Scientist: This site asks a binder to cover exposed hydrophobic side chains on a set of strands while satisfying the arginines, histidines and backbone groups around them. The target is an SHS2 domain-containing protein from Streptomyces, and the binder is a nanobody, numbered sequentially rather than by an antibody scheme.

The target sequence is: MEVRQAGHSSVPHLTDLRVLAWAPTREECLAQAVQAMTEAIADPASAGPGAATRELDTVIPALRDEDLLLGLAEEFLHWLDAGGEVPVRAEVAAVPGGVRARVRLVRLRTLRTTGPAPVAVTDRGLSIGPAPDGWHCAVTLAV

The starting binder is: EVQLVESGGGLVQAGGSLRLSCVASGITDSLDFMAWYRQPPGNERDWVATIYLEITVYADSVKGRFTVSRDNAKNTLYLQMNSLEPEDTATYYCWDFDRRIWGQGTLVTVSS

In silico complex, binder last:
């Protein structure tokens, strides 16, 4: 089985945002999912060269892969709700007992918005795991 | 026990169409996250299309010609294949991401 290159897709549907990501590794797949969440609501490339950014390093503790994906989705919502910020770059690495996410955050208002901001993660359709051609994950956010 | 069974394969001339079915048995919930793969004769299995709820994603080689759909009432995943080319000749398999199971496969042969 040929391994697929990393990628993602996100689409609004009624009051939901559907996020799909894939990559050769679990950690890359999680990073792709975070990037897909931002791209569902804004164009990360639209930040001007002088737009303020901040780096954040956080650990998502979890034993199950689904809980890692849920935890990252909840962190995304927290950054948006607490600071009006979205990640324009995300890197994920495995650590004992979970994953470490390093993100570059920018203020959403500095970006061209392309969709409604989500407010919650839904349980339906949350999935992450190995597949014949790498890793795949899926999550739905409520708007 | 959950099983996936593909059907609808056969011999078709280039330019023709076929619709494949993948019926799931033994499930009590929906087919939310599924894919189609294909294995050309003498080659490895390649990804064709993915469906997650209502989102579909296609391999470049089939984009615009193939359409994935699902009928949850029948626990069935479909692959509509139009404008078939000899390069589409393969055994087609469905894959369930949540259950990590393959179907048995259905052979499609496209003659020139």
């Amino acid at each position: 089985m040929e391994v697929r290159q990393a990628g993602h897709s996100s689409v609004p549907h009624l009051t939901d945002l559907r996020v799909l990501a894939w990559a050769p590794t679990r950690e890359e797949c999680l990073a792709q999912a975070v990037q897909a969440m931002t791209e569902a609501i804004a164009d990360p490339a639209s930040a001007g060269p002088g737009a303020a950014t901040r780096e954040l390093d956080t650990v998502i503790p979890a034993l199950r892969d689904e809980d890692l994906l849920l935890g990252l989705a909840e962190e995304f919502l927290h950054w948006l709700d607490a600071g009006g910020e979205v990640p324009v770059r995300a890197e994920v690495a495995a650590v004992p007992g979970g994953v470490r996410a390093r993100v570059r955050l920018v203020r959403l208002r500095t970006l061209r918005t392309t969709g409604p901001a989500p407010v919650a993660v839904t349980d339906r359709g949350l999935s992450i795991g190995p597949a014949p051609d790498g890793w795949h994950c899926a999550v739905t956010l409520a708007v | 026990e959950v099983q996936l069974v593909e059907s609808g394969g056969g011999l078709v001339q280039a330019g023709g169409s076929l619709r494949l079915s993948c019926v799931a048995s033994g499930i009590t919930d929906s087919l939310d996250f599924m894919a189609w793969y294909r294995q050309p004769p003498g080659n490895e299995r390649d990804w064709v299309a993915t469906i997650y709820l209502e989102i579909t994603v296609y391999a470049d080689s089939v984009k615009g010609r193939f359409t994935v759909s699902r009928d949850n009432a029948k626990n069935t995943l479909y692959l509509q294949m139009n404008s078939l080319e000899p390069e589409d000749t393969a055994t087609y398999y469905c894959w369930d991401f949540d259950r990590r199971i393959w179907g048995q496969g259905t052979l499609v042969t496209v003659s020139s």

Colleague: All the structures and binding effects here are computed, and would need experiments to confirm them. Each step modifies the best design so far, the incumbent.

Scientist: The first step pairs T50E with D98Y. Binder T50, in CDR2, grazes target R4 and L20, while D98, in CDR3, hydrogen-bonds to target S127. Is predicted binding better, worse or the same?

Colleague: Worse, so the starting design stays. E50 forms a salt bridge with target R4, contacts L20 and hydrogen-bonds to H136, but Y98 only brushes L126 and S127, and binder F33 loses contact with H136. The losses may outweigh the gains, though neither replacement can be blamed alone.

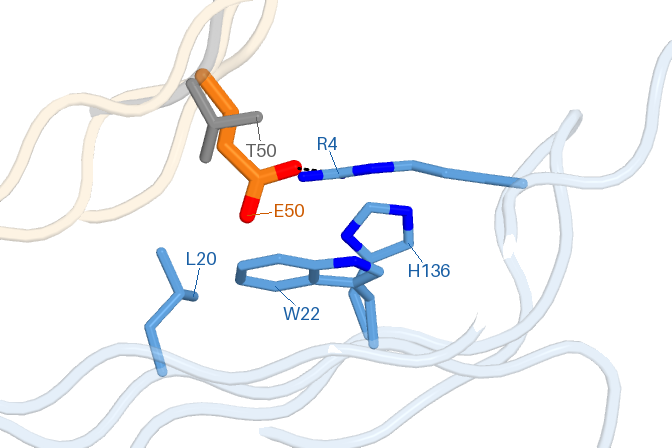
T50E near target R4, L20, W22 and H136, with the old side chain gray, the new one orange and target residues blue. These views use one predicted model apiece and draw its polar contacts as dashes; the discussion ignores those that don't recur across predictions.

Scientist: Binder L53, in CDR2, rests against target R18. Is the L53V variant expected to bind more tightly or more loosely?

Colleague: Neither; it should bind about as well, and the incumbent stays. V53 still meets R18, and binder I55 adds contacts with target S9 and L20. Leucine's extra length seems dispensable.

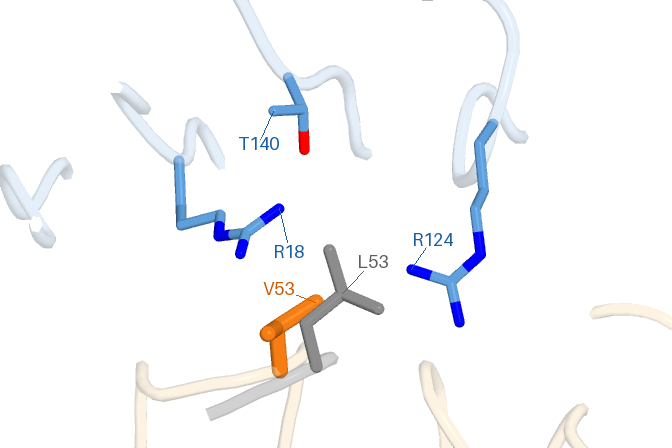
L53V beside target R18, R124 and T140.

Scientist: In CDR2, Y52 lies against target R18, G125, A138 and V139, and hydrogen-bonds to G125 and T140. Binder E54 hydrogen-bonds to target H13 and forms a salt bridge with R18. After Y52F and E54D, is modelled binding more or less avid?

Colleague: Less avid, it seems, so neither is kept. F52 touches target L20, G125 and A138 without the hydrogen bonds, D54 retains both polar links, and binder D32 loses its salt bridge to target R124. Either replacement could be responsible.

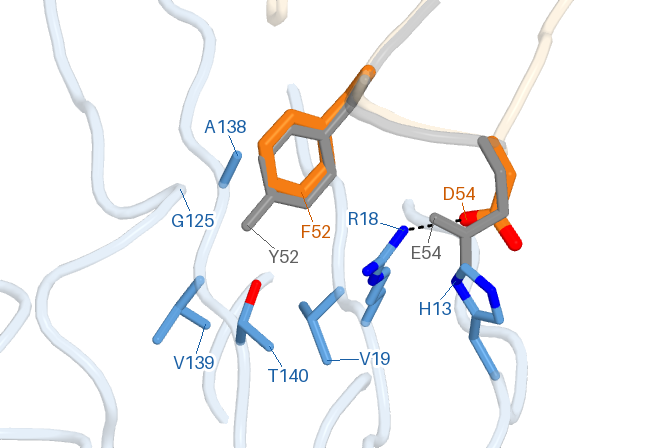
Y52F and E54D among target H13, R18, G125, A138 and T140.

Scientist: E54S removes that carboxylate from target H13 and R18, and F97L replaces a CDR3 ring lying against target A131 and H136. Is predicted binding lower or higher with both?

Colleague: Much lower, and the pair is dropped. No reliable bound arrangement emerges, so there are no new contacts to explain it.

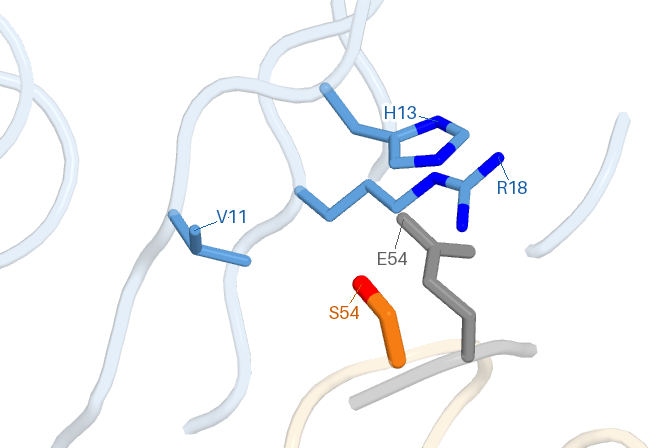
E54S near target V11, H13 and R18.

Scientist: Binder I55, in CDR2, sits against target V11 and R18. Predict the direction in which I55K shifts affinity.

Colleague: Downward; affinity likely drops sharply, so I55 stays. K55 hydrogen-bonds to target S9 and touches V11 and L20, while binder E54 loses its hydrogen bond to H13. A positive charge probably fits poorly on a hydrophobic patch beside an arginine.

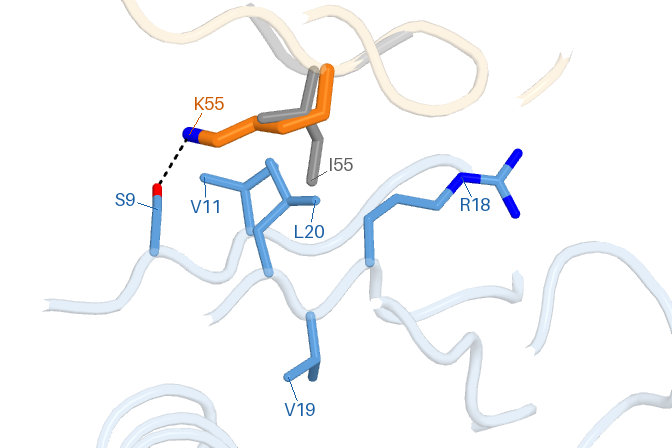
I55K among target S9, V11, R18 and L20.

Scientist: L53E changes the leucine against target R18, and D98R changes the aspartate bonded to target S127. Does the pair compromise recognition?

Colleague: No, predicted recognition improves, and this becomes the incumbent. E53 rests against R18 without a salt bridge, while R98 hydrogen-bonds to the backbone of target G125 and L126. Binder I55 spreads onto target S9, S10 and V19, although a few contacts go, including binder D32's salt bridge. Arginine's reach to the backbone may help, but this step cannot divide the credit.

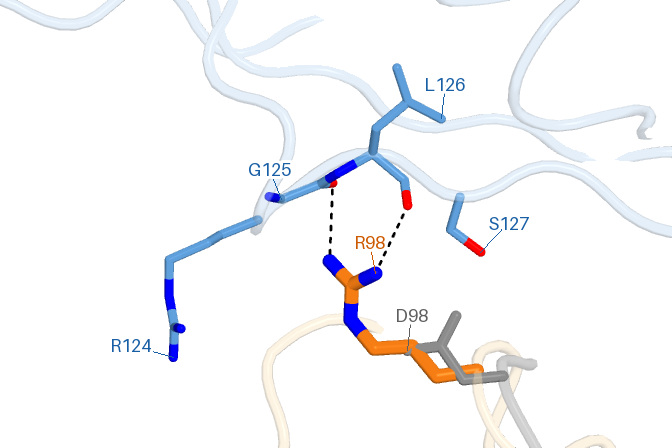
D98R beside target R124, G125, L126 and S127.

Scientist: R98S replaces the arginine bonded to the backbone of target G125 and L126. Is it predicted to be better than the incumbent, worse or the same?

Colleague: Far worse, so R98 stays. S98 finds no lasting contact, even as binder E53 gains a salt bridge with target R18. Serine is presumably too short to reach that backbone.

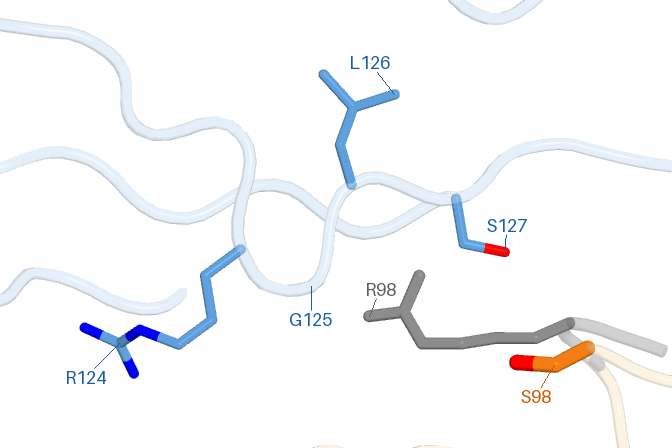
R98S near target G125, L126 and S127.

Scientist: E54D comes with F97Q. Binder E54 engages target H13 and R18, and F97 meets target A131 and H136. Should this variant bind more tightly or more loosely?

Colleague: Much more loosely, by prediction, and it is set aside. D54 keeps its polar links but fits less closely against H13. Q97 touches H136 and hydrogen-bonds to the backbone of target G129 and P130, but leaves A131. The new bonds apparently cannot repay the lost packing at one or both positions.

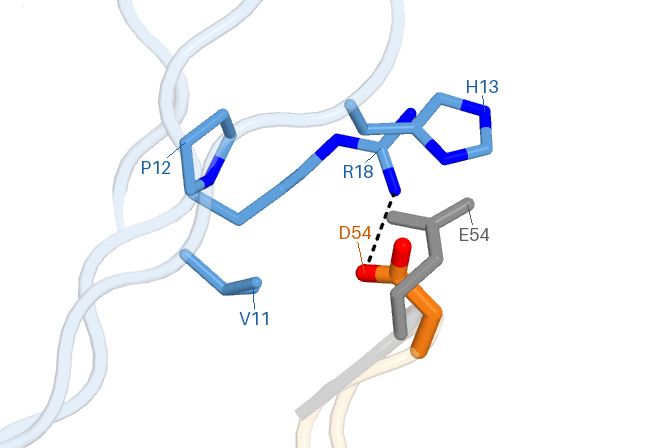
E54D beside target V11, P12, H13 and R18.

Scientist: E54N neutralizes the partner of target H13 and R18, while R98V replaces the partner of target G125 and L126. Is modelled binding more or less avid afterward?

Colleague: Far less avid, it seems; the incumbent holds. N54 touches H13 and hydrogen-bonds to R18, and V98 has no stable contact. Binder E53 picks up a salt bridge to R18, apparently too little to offset the combined losses.

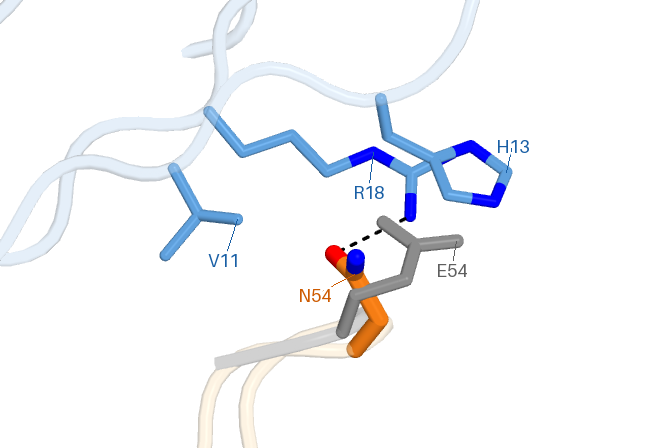
E54N near target V11, H13 and R18.

Scientist: R98I puts a bulky hydrophobic group where arginine bonds to target G125 and L126. Is computed binding lower or higher?

Colleague: Lower, so it is not kept. I98 only skims target S127, and binder F33 and Y52 lose contact with target C137 and V139, respectively. As with serine and valine, the missing backbone hydrogen bonds are a likely cause.

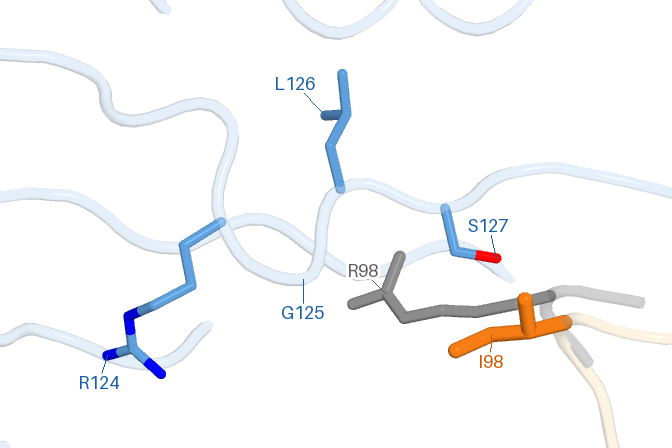
R98I beside target G125, L126 and S127.

Scientist: Binder E54 holds target H13 and R18, and I55 now covers target S9, S10, V11, R18, V19 and L20. Predict which way E54S with I55E shifts affinity.

Colleague: Downward; affinity likely falls steeply, and both are discarded. S54 hydrogen-bonds to R18 but leaves H13, while E55 touches only V11 and R18. Binder E53 again pairs with R18, yet nearby negative charges seem no substitute for the original arrangement.

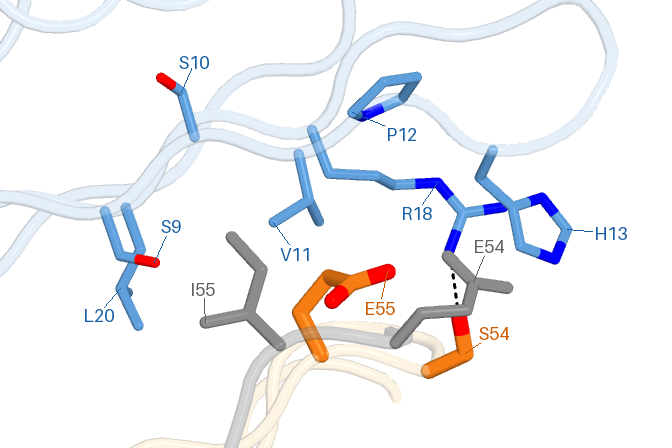
I55E and E54S among target S9, V11, H13, R18 and L20.

Scientist: Binder Y52 now contacts target R18, V19, L20, A138 and V139, and hydrogen-bonds to T140 and the G125 backbone. Does Y52F alone compromise recognition?

Colleague: No, predicted recognition improves, giving a new incumbent. F52 keeps the same packing partners without either hydrogen bond. Burying a hydroxyl costs its interactions with water, and those bonds may not repay that cost. This casts suspicion on E54D in their earlier pairing, although the background differs.

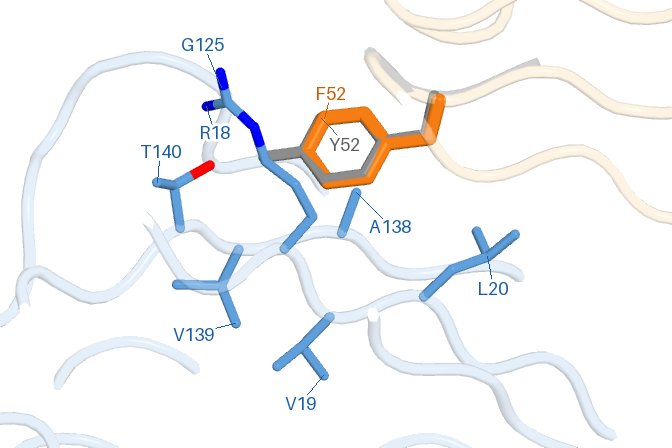
Y52F among target R18, L20, G125, A138 and T140.

Scientist: Binder F33, in CDR1, lies against target L20, S127 and A138. Is F33L better, worse or the same for predicted binding?

Colleague: Better, and it is carried forward. L33 makes only glancing contact with those residues and target H136, while binder F52 and E54 lose some packing. The contacts do not explain the gain.

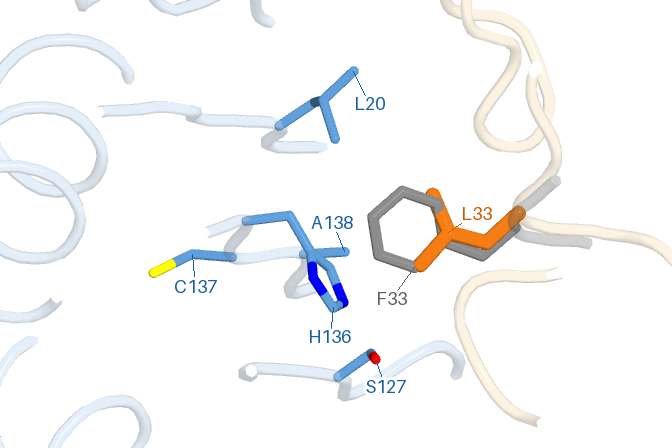
F33L near target L20, S127, H136 and A138.

Scientist: E54D alone shortens the side chain linked to target H13 and R18. Is it expected to bind more tightly or more loosely than the incumbent?

Colleague: More loosely, so E54 stays. D54 keeps the same kinds of contact with both residues, leaving no obvious cause. Glutamate's extra methylene may let the carboxylate meet them with better geometry.

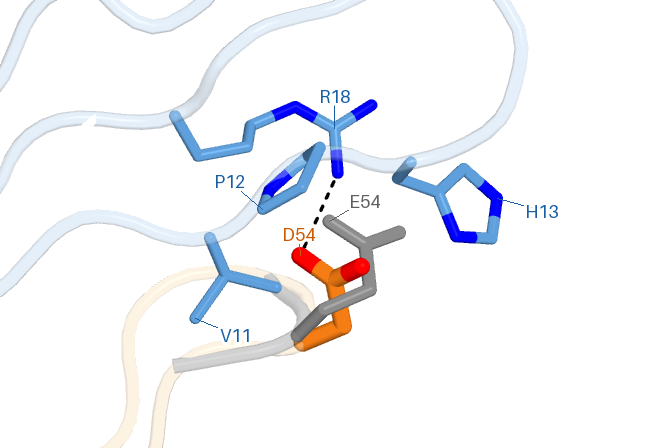
E54D with target V11, P12, H13 and R18.

Scientist: Binder F97 rests against target A131 and H136. After F97N, does the binder hold on more or less avidly?

Colleague: Far less avidly, the prediction suggests, and F97 is retained. The complex cannot be placed with confidence, so the new contacts are unknown. A small polar amide plausibly cannot replace the ring's broad nonpolar surface.

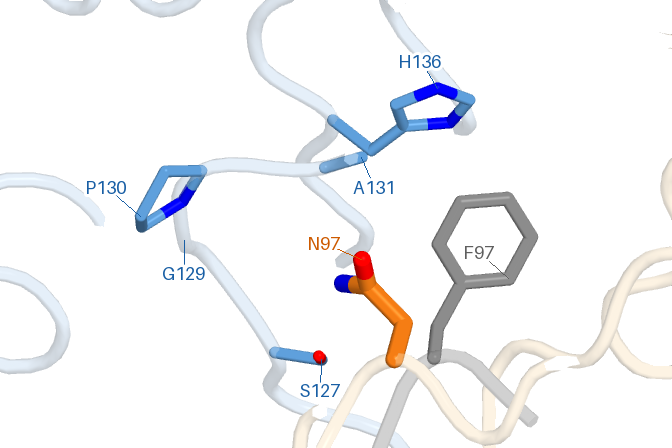
F97N near target G129, P130, A131 and H136.

Scientist: Binder F52 touches target R18, V19, L20, G125 and A138, while E54 links target H13 and R18. Is predicted binding lower or higher after F52Y with E54D?

Colleague: Much lower; the incumbent stands. Y52 regains hydrogen bonds to target G125 and T140 but leaves R18, and D54 keeps the salt bridge but loses its hydrogen bond to H13. The drop exceeds that for E54D alone, again suggesting that the hydroxyl is a liability.

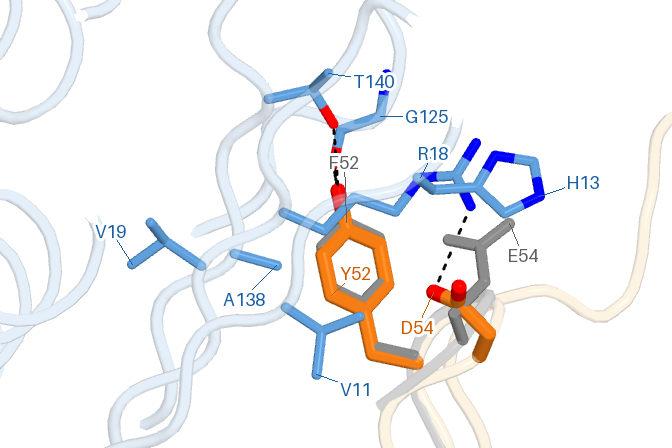
F52Y and E54D among target H13, R18, G125 and T140.

Scientist: Binder I55 spans target S9 through V11 and R18 through L20. Predict the direction in which I55Q moves affinity.

Colleague: Downward; affinity likely drops a long way, so I55 remains. Q55 hydrogen-bonds to S9 and touches V11 and R18, but gives up S10, V19 and L20. Binder E54 also loses its hydrogen bond to target H13. Since neutral glutamine suffers as lysine does, isoleucine's branched, nonpolar shape is probably what matters.

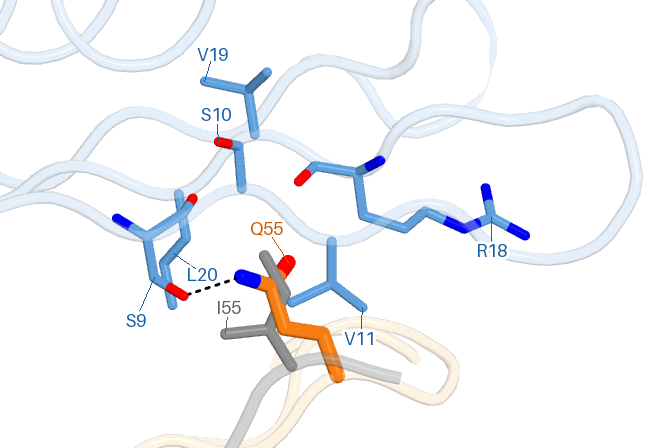
I55Q among target S9, S10, V11, R18, V19 and L20.

Scientist: L33F comes with R100K. Binder L33 lightly brushes target L20, S127, H136 and A138, and R100, in CDR3, leans on target P130. Does the pair compromise recognition?

Colleague: Yes, predicted recognition suffers, and neither is adopted. F33 sits more fully against L20, S127 and A138, K100 still meets P130, and binder F52 trades target G125 for V139. This fits the earlier preference for leucine, though R100K may contribute.

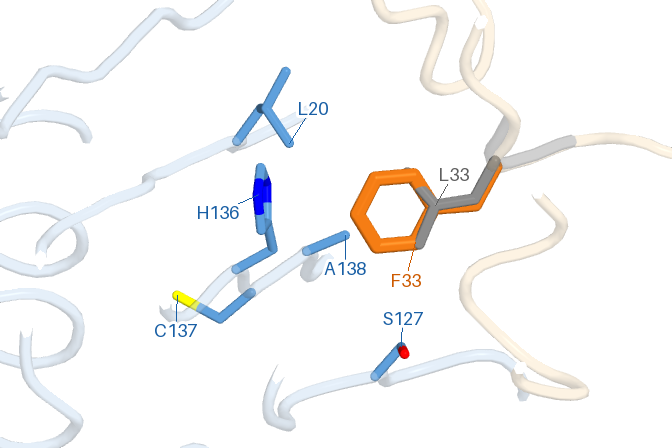
L33F beside target L20, S127, H136 and A138.

Scientist: Which design is best overall?

Colleague: The one carrying F33L, Y52F, L53E and D98R. It is predicted to bind far better than the start, with a confidently modelled interface.

Its sequence is: EVQLVESGGGLVQAGGSLRLSCVASGITDSLDLMAWYRQPPGNERDWVATIFEEITVYADSVKGRFTVSRDNAKNTLYLQMNSLEPEDTATYYCWDFRRRIWGQGTLVTVSS

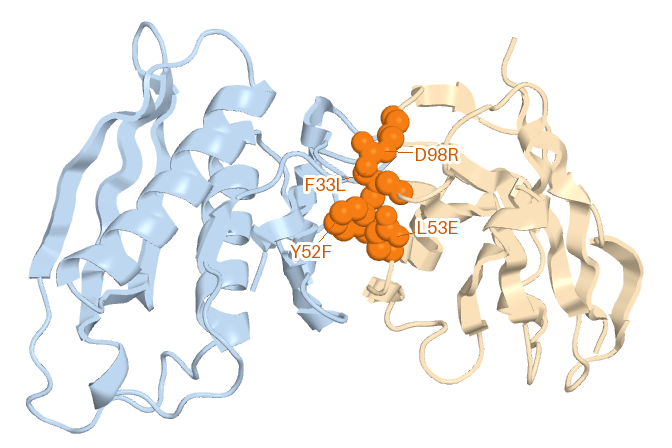
The whole final complex, with the target pale blue, the binder pale orange and the side chains that differ from the start as orange spheres.

Scientist: What does this target want from a binder?

Colleague: In CDR2, the predictions favor nonpolar cover beside a well-placed acid. That means phenylalanine at 52 against target R18 through L20 and A138, isoleucine at 55 across the patch around target V11 and L20, and glutamate at 54 reaching target H13 and R18. Binder position 53 looks more tolerant, and the separate value of its glutamate is unknown.

In CDR3, they favor arginine at 98 for hydrogen bonds to the backbone of target G125 and L126, and phenylalanine at 97 against target A131 and H136. In CDR1, leucine is preferred to phenylalanine at 33. The binder's framework residues Y37, E44, R45, W47 and W102 meet the target's loops at M1, R4, P132 and D133, though no step tests their importance.

The predictions argue against polar or charged residues at 55, shortening or neutralizing E54, a hydroxyl on the ring at 52, a small amide at 97, and short or hydrophobic side chains at 98. Extra hydrogen bonds alone are a poor guide here, since several variants gain them and are still predicted to bind less well.